A helical surface that mixes acidic, basic and oily side chains sets an antibody a hard chemical problem: it has to cover the greasy parts without stranding the charges beside them. The target here was an Hpt domain-containing protein from Tateyamaria, possibly just one domain of it, and the binder was an antibody Fv. All structures and effects on binding were computed rather than measured, so they may be mistaken.

Target sequence: MAIDHDALKKLLDIVGGDPEDLAEFIEDFIEIAPNLVAEMRDGSSAADWEKVRIAAHTLKSNAKDLGAPDLSELSKALEDQCKTGNTAESVVLIDQIAAQTTAATAGLSEIDPATL

Starting heavy and light chains: VH: DVQLQESGPSLVKPSQTLSLTCSVTGDSVAENDWSWIRKFPGNRLEYMGYVDSEGETYYNPSLKSRISITRDTSKNQYYLDLNSVTTEDTATYYCANGDLEYWGQGTLVTVSA VL: DIVLTQSPATLSVTPGNSVSLSCRASQSVWRFLHWYQQKSHESPRLLIKFAKFLESGIPSRFSGSGSGTDFTLSINSVETEDFGMYFCQQSFMLPLTFGGGTKLEIK

The predicted pose of the binder on its target:
């Protein structure tokens, strides 16, 4: 999975141009993203689709900003399933999101914000 | 400069629908997310919901059966409808962008018989 | 819903002194905590985003700190224009929620 460096450069500008501040956002995402996937799994198991929708929405936005567009697109698809009640495929989609979360966090952990 | 301006009636009777318009200049309603927030007497703020750039909505569960947010991209406006109002819906209503960075001036809506 | 608890409810200060305002979340919001100022008859004004990043145009006497559940807004050398209401707001989880506010008033 390729990390979108242009998205990271935009985020660097938003946080005031300090690579250490961007590194903090990256570290936060690496910690948060697996927790959002856990929320999706918990909500799906309990048929609490509003919980799943909210977690998917949060991951969609954060993944886009942190340069993981494929993860963002998968998260949007799950959010849309929850909105329409078309949740029969949700377990499969959550598994795909979990895999892309692992790939995105690994890719982000390799990024040196000072080199952007 | 992004500017938002609320408009609509200042007085609504119980059981009626409260309808407000937000007019946006300096940004495109079609390309961004737009929110409604209200502030009750006593300084309590409540996030009501949003409409996103694809026209999809989120509504606070506290309002889900009564709220509708829509938009008209040709007029660069978006709207709040709140059905079946009671005196507890008396508040100042604000429109804002999705990041809650730019807010309208707010409009006081009083629900009274 | 994530509950944000602000303290104190009212803070009286002599201009020139420094103050700190507290916001505590009922569960972790990571760094997704923002601070607003609202003066009488005005709309909320964003001061601090993501716990510590000063919004463009906001005086440097404002600063923010914290993460997770405990957050602080600090105003160094309060000026008369700073009196008003201060709200925290979390953006980690829908619905977005606000704290109950701290009123900053002249002593």
């Amino acid at each position: 999975m390729a990390i979108d460096h242009d998205a990271l450069k935009k985020l660097l500008d938003i946080v005031g141009g300090d690579p250490e501040d961007l590194a903090e956002f990256i570290e936060d995402f690496i910690e948060i993203a697996p927790n959002l996937v856990a929320e999706m799994r918990d909500g799906s198991s309990a048929a609490d689709w509003e919980k799943v929708r909210i977690a998917a929405h949060t991951l969609k936005s954060n993944a886009k900003d942190l340069g993981a567009p494929d993860l963002s697109e998968l998260s949007k698809a799950l959010e849309d399933q929850c909105k329409t009640g078309n949740t029969a495929e949700s377990v499969v989609l959550i598994d795909q999101i979990a895999a892309q979360t692992t790939a995105a966090t690994a890719g982000l952990s390799e990024i040196d914000p000072a080199t952007l | 400069d992004v500017q938002l301006q609320e408009s609509g009636p200042s007085l609504v009777k119980p059981s009626q629908t409260l309808s407000l318009t937000c007019s946006v200049t300096g940004d495109s309603v079609a390309e961004n997310d737009w929110s409604w927030i209200r502030k009750f007497p006593g300084n309590r703020l409540e996030y009501m919901g949003y409409v996103d750039s694809e026209g999809e909505t989120y509504y606070n569960p506290s309002l889900k059966s009564r709220i509708s947010i829509t938009r008209d991209t040709s007029k660069n406006q978006y709207y709040l409808d709140l059905n079946s109002v009671t005196t507890e819906d008396t508040a100042t209503y604000y429109c804002a962008n999705g990041d809650l960075e730019y807010w309208g001036q707010g409009t006081l809506v009083t629900v009274s018989a | 819903d994530i509950v944000l608890t602000q303290s104190p409810a009212t803070l009286s200060v002599t201009p020139g002194n420094s103050v700190s305002l507290s916001c505590r979340a009922s569960q972790s919001v990571w760094r997704f905590l923002h601070w607003y100022q609202q003066k009488s008859h005005e709309s909320p004004r964003l001061l601090i985003k993501f716990a510590k990043f000063l919004e463009s145009g906001i005086p440097s006497r404002f600063s923010g700190s914290g993460s997770g559940t405990d957050f602080t807004l600090s105003i160094n050398s309060v000026e008369t224009e700073d009196f008003g209401m201060y709200f925290c707001q979390q953006s980690f989880m829908l619905p977005l929620t606000f704290g109950g506010g701290t009123k900053l008033e002249i002593k």

Residues are numbered sequentially along each chain, with no antibody numbering scheme. In the starting model, the light chain covered target F25, I32 and nearby acids, while the heavy chain's second binding loop, CDR-H2, faced target R53, H57 and K76. Each variant was made from the parent, the best design up to that point.

Light F53I was predicted to diminish binding. The phenylalanine, in CDR-L2, had rested against target V15, D21 and F25, and with isoleucine the model could not place the antibody reliably. Both residues are hydrophobic, so the ring's reach and flat face may have mattered.

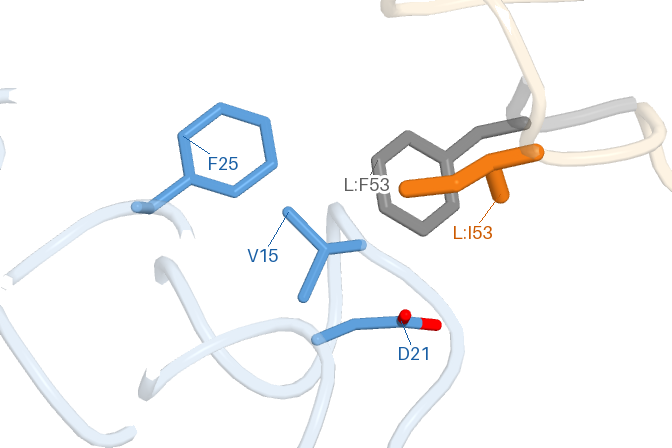
Light F53I near target V15, D21 and F25, with the old side chain in gray, the new one in orange and target residues in blue. These views use one predicted model apiece and draw its polar contacts as dashes; a bond that most other predictions lack is treated as absent in the text.

Light R31Y also scored below the parent. This CDR-L1 arginine had formed salt bridges with target E24 and D28, acids that a neutral tyrosine cannot offset. The variant had no dependable binding geometry.

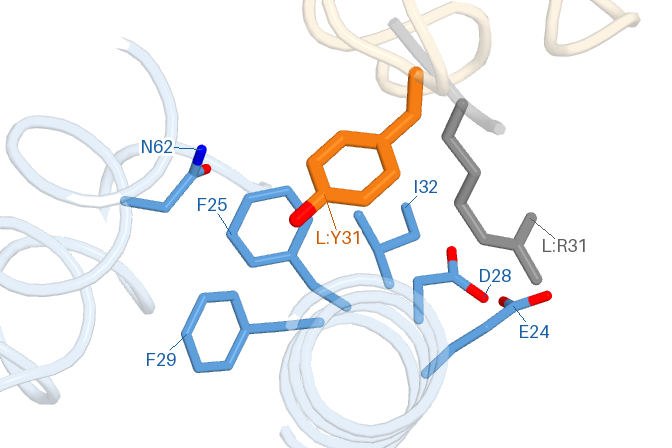
Light R31Y among target E24, F25 and D28.

With heavy Y50R, predicted binding was reduced. The tyrosine had both leaned on target H57 and hydrogen-bonded to it, whereas the arginine left the complex uncertain. A flexible cation was plausibly a poor substitute for a ring, especially near target R53.

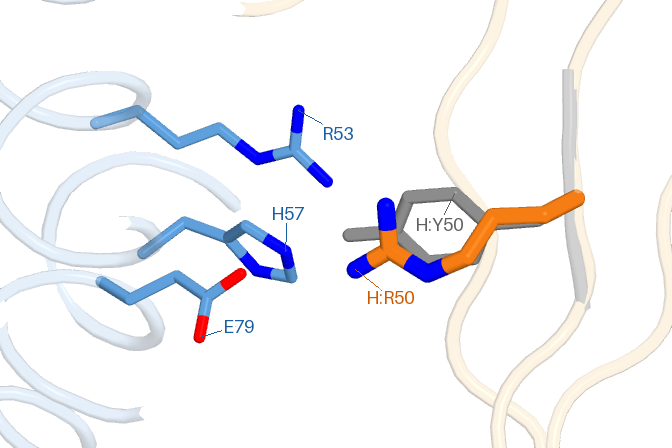
Heavy Y50R, laid onto the parent's pose, with target R53, H57 and E79.

Light F53H was predicted to bind worse. Histidine kept a ring where phenylalanine had met target V15, D21 and F25, but a smaller, more polar one, and no convincing arrangement emerged. Together with the isoleucine result, this suggested a need for both aromatic shape and hydrophobicity.

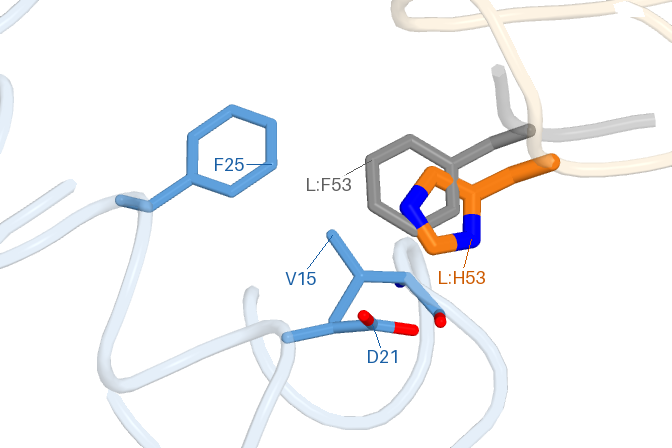
Light F53H beside target V15, D21 and F25.

Heavy Y58R ranked below the parent in predicted binding. The tyrosine, in CDR-H2, had lain against target R53, so the replacement risked setting one positive charge beside another. Repulsion remained a guess, because the variant could not be positioned with confidence.

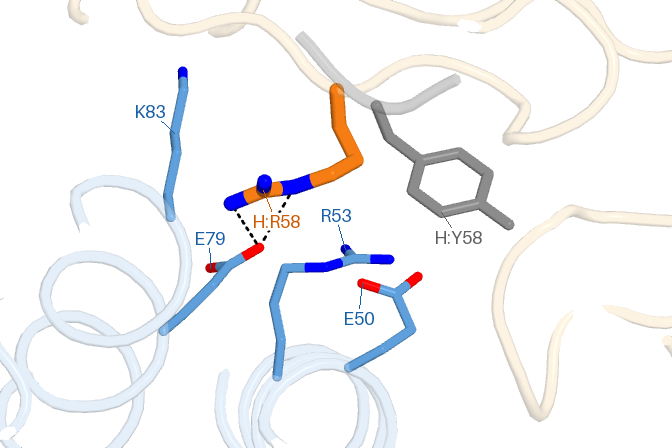
Heavy Y58R with target E50, R53, E79 and K83.

Heavy Y58D was predicted to boost binding greatly. Where tyrosine had only touched target R53, aspartate formed a salt bridge with it, and the backbone of heavy T57 gained a hydrogen bond to target K83. The short acid apparently suited this spot despite the like charge of target E79 nearby. This variant became the parent.

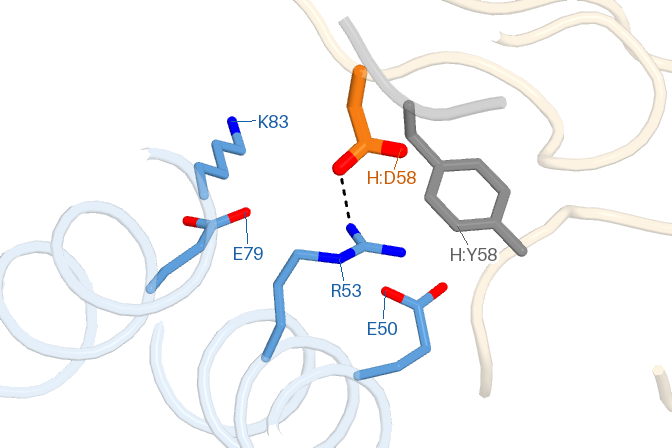
Heavy Y58D with target E50, R53, E79 and K83.

On that background, light R31Y was predicted to bind far worse. The arginine had paired with target E24 and D28 and lain against F25, and tyrosine again left the antibody's placement unresolved. The improved heavy chain evidently could not make up for it.

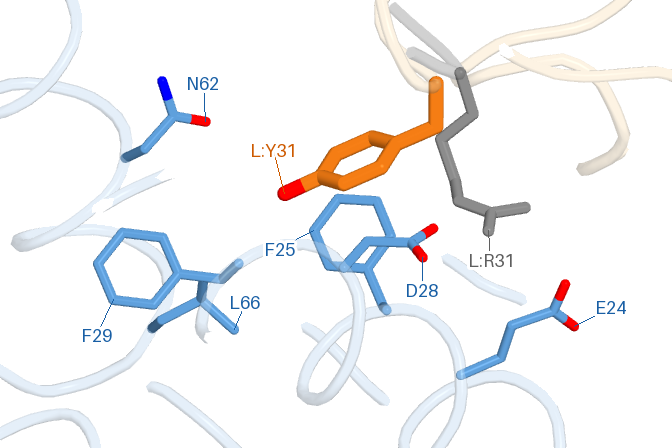
Light R31Y near target E24, F25, D28 and F29.

Predicted binding fell sharply with light F50V. This CDR-L2 phenylalanine had covered target I14 and F25, and the valine variant gave no trustworthy complex. Valine was probably too short to span that hydrophobic patch.

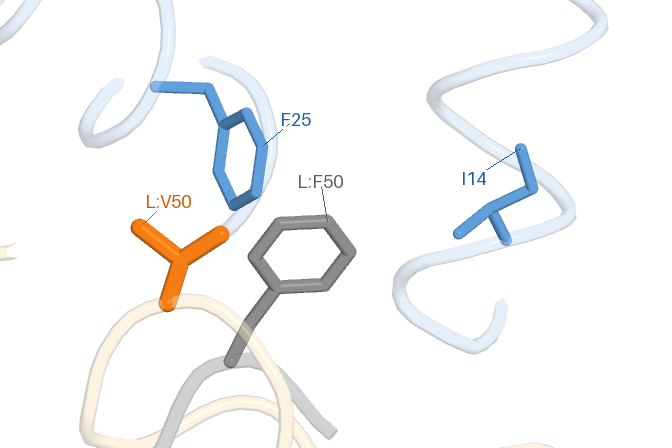
Light F50V facing target I14 and F25.

Light L94I, in CDR-L3, improved predicted binding. Both leucine and isoleucine sat against target H57, and heavy T57 lost its backbone hydrogen bond to target K83, so the contacts did not explain the gain. Isoleucine branches closer to the backbone, which may have steadied the loop. The replacement was carried forward.

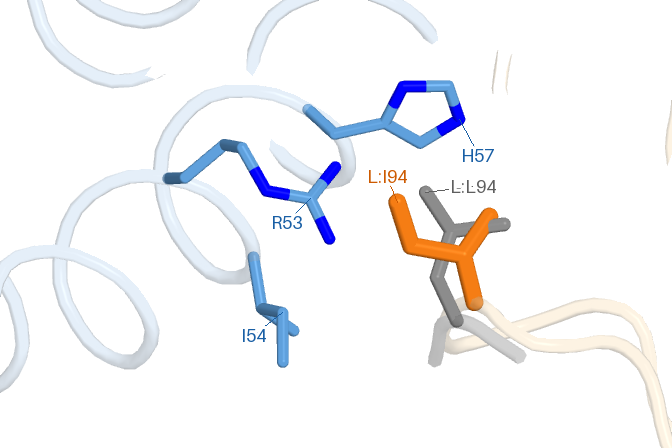
Light L94I beside target R53, I54 and H57.

The combination of heavy S53E, light W30Y and light F32Y scored above the parent. Heavy S53 had lacked a lasting partner, while the glutamate reached target K64 in a salt bridge. Light Y30 kept the tryptophan's contacts with target D28 and I32, added E31 and hydrogen-bonded to N35. Light Y32 turned simple contact with target N62 into a hydrogen bond and also touched F25. Meanwhile, light F92 lost a backbone hydrogen bond to target T58.

Tyrosine offers a ring for packing and a hydroxyl for polar neighbors, a plausible match for this mixed surface. No single replacement could be given the credit, and all three entered the new parent.

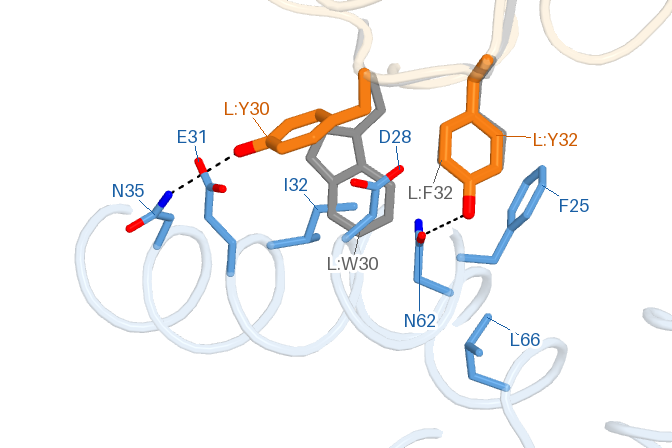
Light W30Y and F32Y with target F25, D28, E31, I32, N35 and N62.

Heavy D99A left predicted binding essentially unchanged. Neither aspartate nor alanine at this CDR-H3 position engaged the target consistently, so there was presumably little to gain or lose. The parent kept its aspartate.

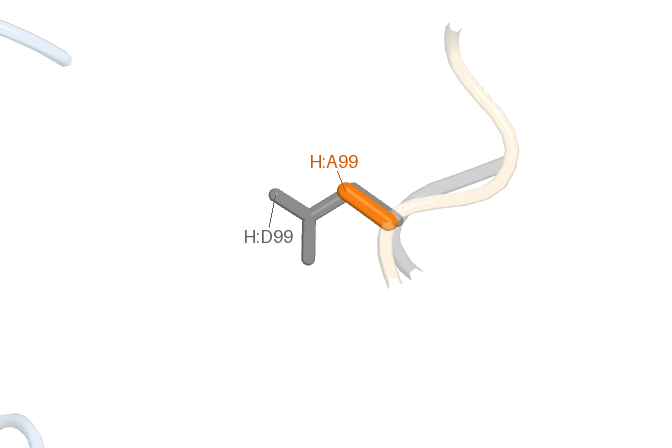
Heavy D99A, with no target residue close enough to be drawn.

Light R31F was predicted to diminish binding. Phenylalanine fitted against target E24, F25 and D28, but the arginine's salt bridges to the acids were gone. As with tyrosine, a ring seemed unable to stand in for the positive charge.

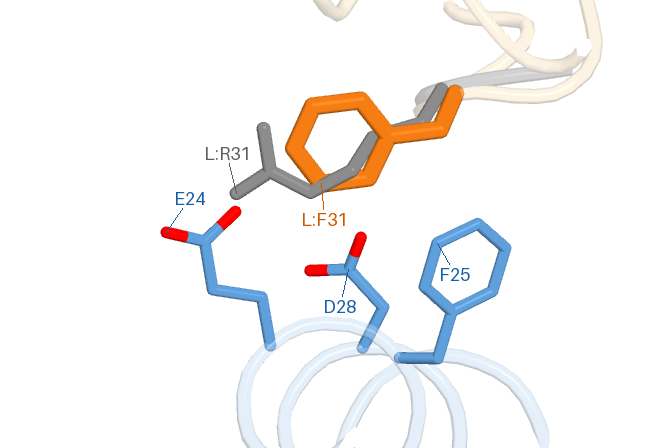
Light R31F against target E24, F25 and D28.

A variant carrying heavy D58N, light K52H and light M93K scored about level with the parent. Heavy N58 gave up the salt bridge to target R53 and only grazed R53, H57 and E79, though it also removed the like charge beside E79. Light H52 merely brushed target D21, where lysine had paired with D21 and E24. Light K93 kept methionine's contact with target I54 and added a salt bridge to E39.

Elsewhere, light F92 regained its backbone hydrogen bond to target T58, and heavy E56 lost a salt bridge to target K76. Gains and losses may have canceled, or each may have been small. None of these replacements was kept.

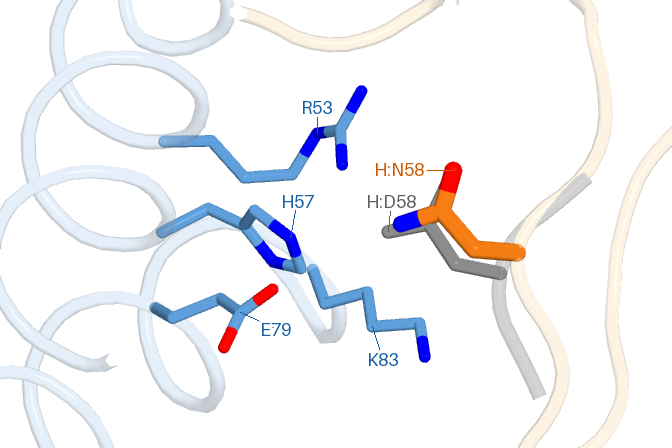
Heavy D58N with target R53, H57, E79 and K83.

Predicted binding was reduced by heavy D58W. Tryptophan lay against target R53 in place of the salt bridge, and neighboring contacts shifted. Heavy E53 lost target K64, heavy E56 switched from target K76 to K83, and hydrogen bonds appeared from heavy Y50 to target H57 and from the heavy T57 backbone to target R53. Given the tyrosine, arginine and asparagine results, heavy position 58 seemed to prefer a small polar side chain to a large one.

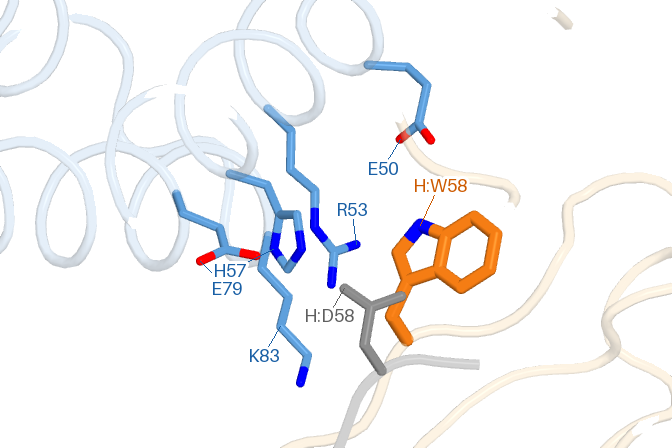
Heavy D58W near target R53, H57, E79 and K83.

Together, light Y32S, F50W and F92Y were predicted to bind worse. Serine lost the tyrosine's contact with target F25 and its hydrogen bond to N62. Light W50 still touched target F25 but no longer I14. Light Y92 stayed against target I32 and T58 and restored the backbone hydrogen bond to T58. Thinner coverage around target F25 was a plausible cause, though the replacements were not tested separately.

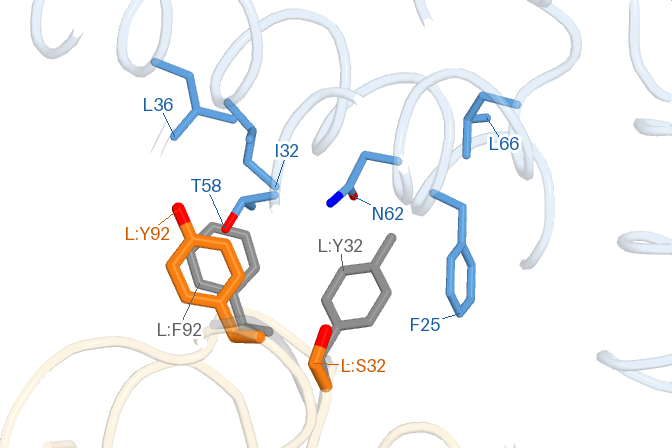
Light F92Y and Y32S with target F25, I32, T58 and N62.

Light I94V made no appreciable difference to predicted binding. Valine touched target H57 as isoleucine had, and it shares the early branch that leucine lacks, consistent with shape mattering more than length. Isoleucine stayed.

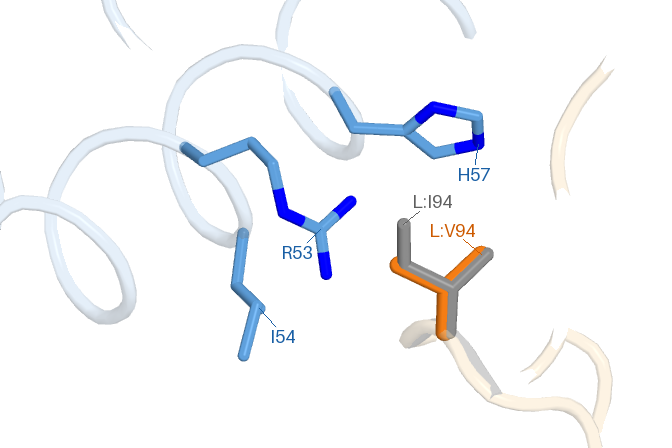
Light I94V beside target R53, I54 and H57.

With heavy E53D, predicted binding was about the same. The shorter aspartate lost the salt bridge to target K64 and found no other regular partner. That bridge therefore seemed to contribute little, hinting that the light-chain tyrosines had mattered more in the earlier combination. The parent was retained.

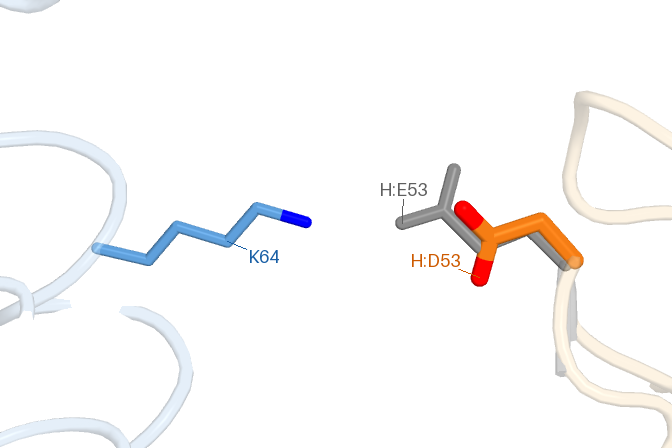
Heavy E53D and target K64.

The best design overall carried heavy S53E and Y58D with light W30Y, F32Y and L94I. It was predicted to bind far better than the starting antibody, and its interface was modeled with confidence.

Final heavy and light chains: VH: DVQLQESGPSLVKPSQTLSLTCSVTGDSVAENDWSWIRKFPGNRLEYMGYVDEEGETDYNPSLKSRISITRDTSKNQYYLDLNSVTTEDTATYYCANGDLEYWGQGTLVTVSA VL: DIVLTQSPATLSVTPGNSVSLSCRASQSVYRYLHWYQQKSHESPRLLIKFAKFLESGIPSRFSGSGSGTDFTLSINSVETEDFGMYFCQQSFMIPLTFGGGTKLEIK

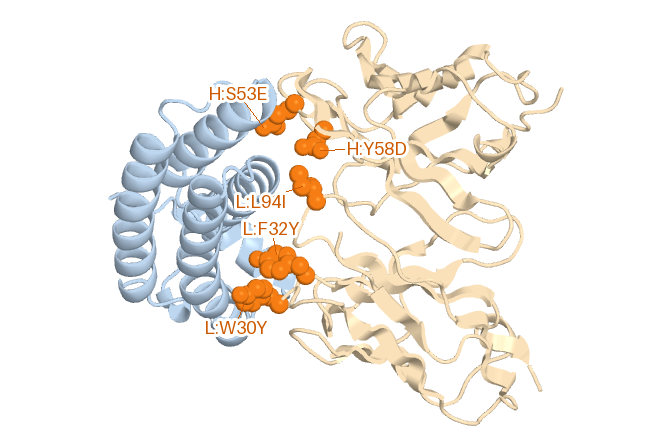
The whole final complex, with the target in pale blue, the binder in pale orange and side chains that differ from the start as orange spheres.

For this target, the predictions favored phenylalanines at light 50 and 53 over the hydrophobic patch of target I14, V15 and F25, and arginine at light 31 against target E24 and D28. Around target H57, they favored tyrosine at heavy 50 and isoleucine or valine at light 94. Heavy 58 did best with a small polar residue facing target R53, with aspartate the best supported. Tyrosines at light 30 and 32, reaching target N35 and N62, were favored as part of a combination, while heavy 53 and 99 appeared more forgiving.

The changes to avoid, by the same predictions, were smaller or more polar residues in place of those phenylalanines, a neutral ring at light 31, arginine at heavy 50, and bulk or positive charge at heavy 58.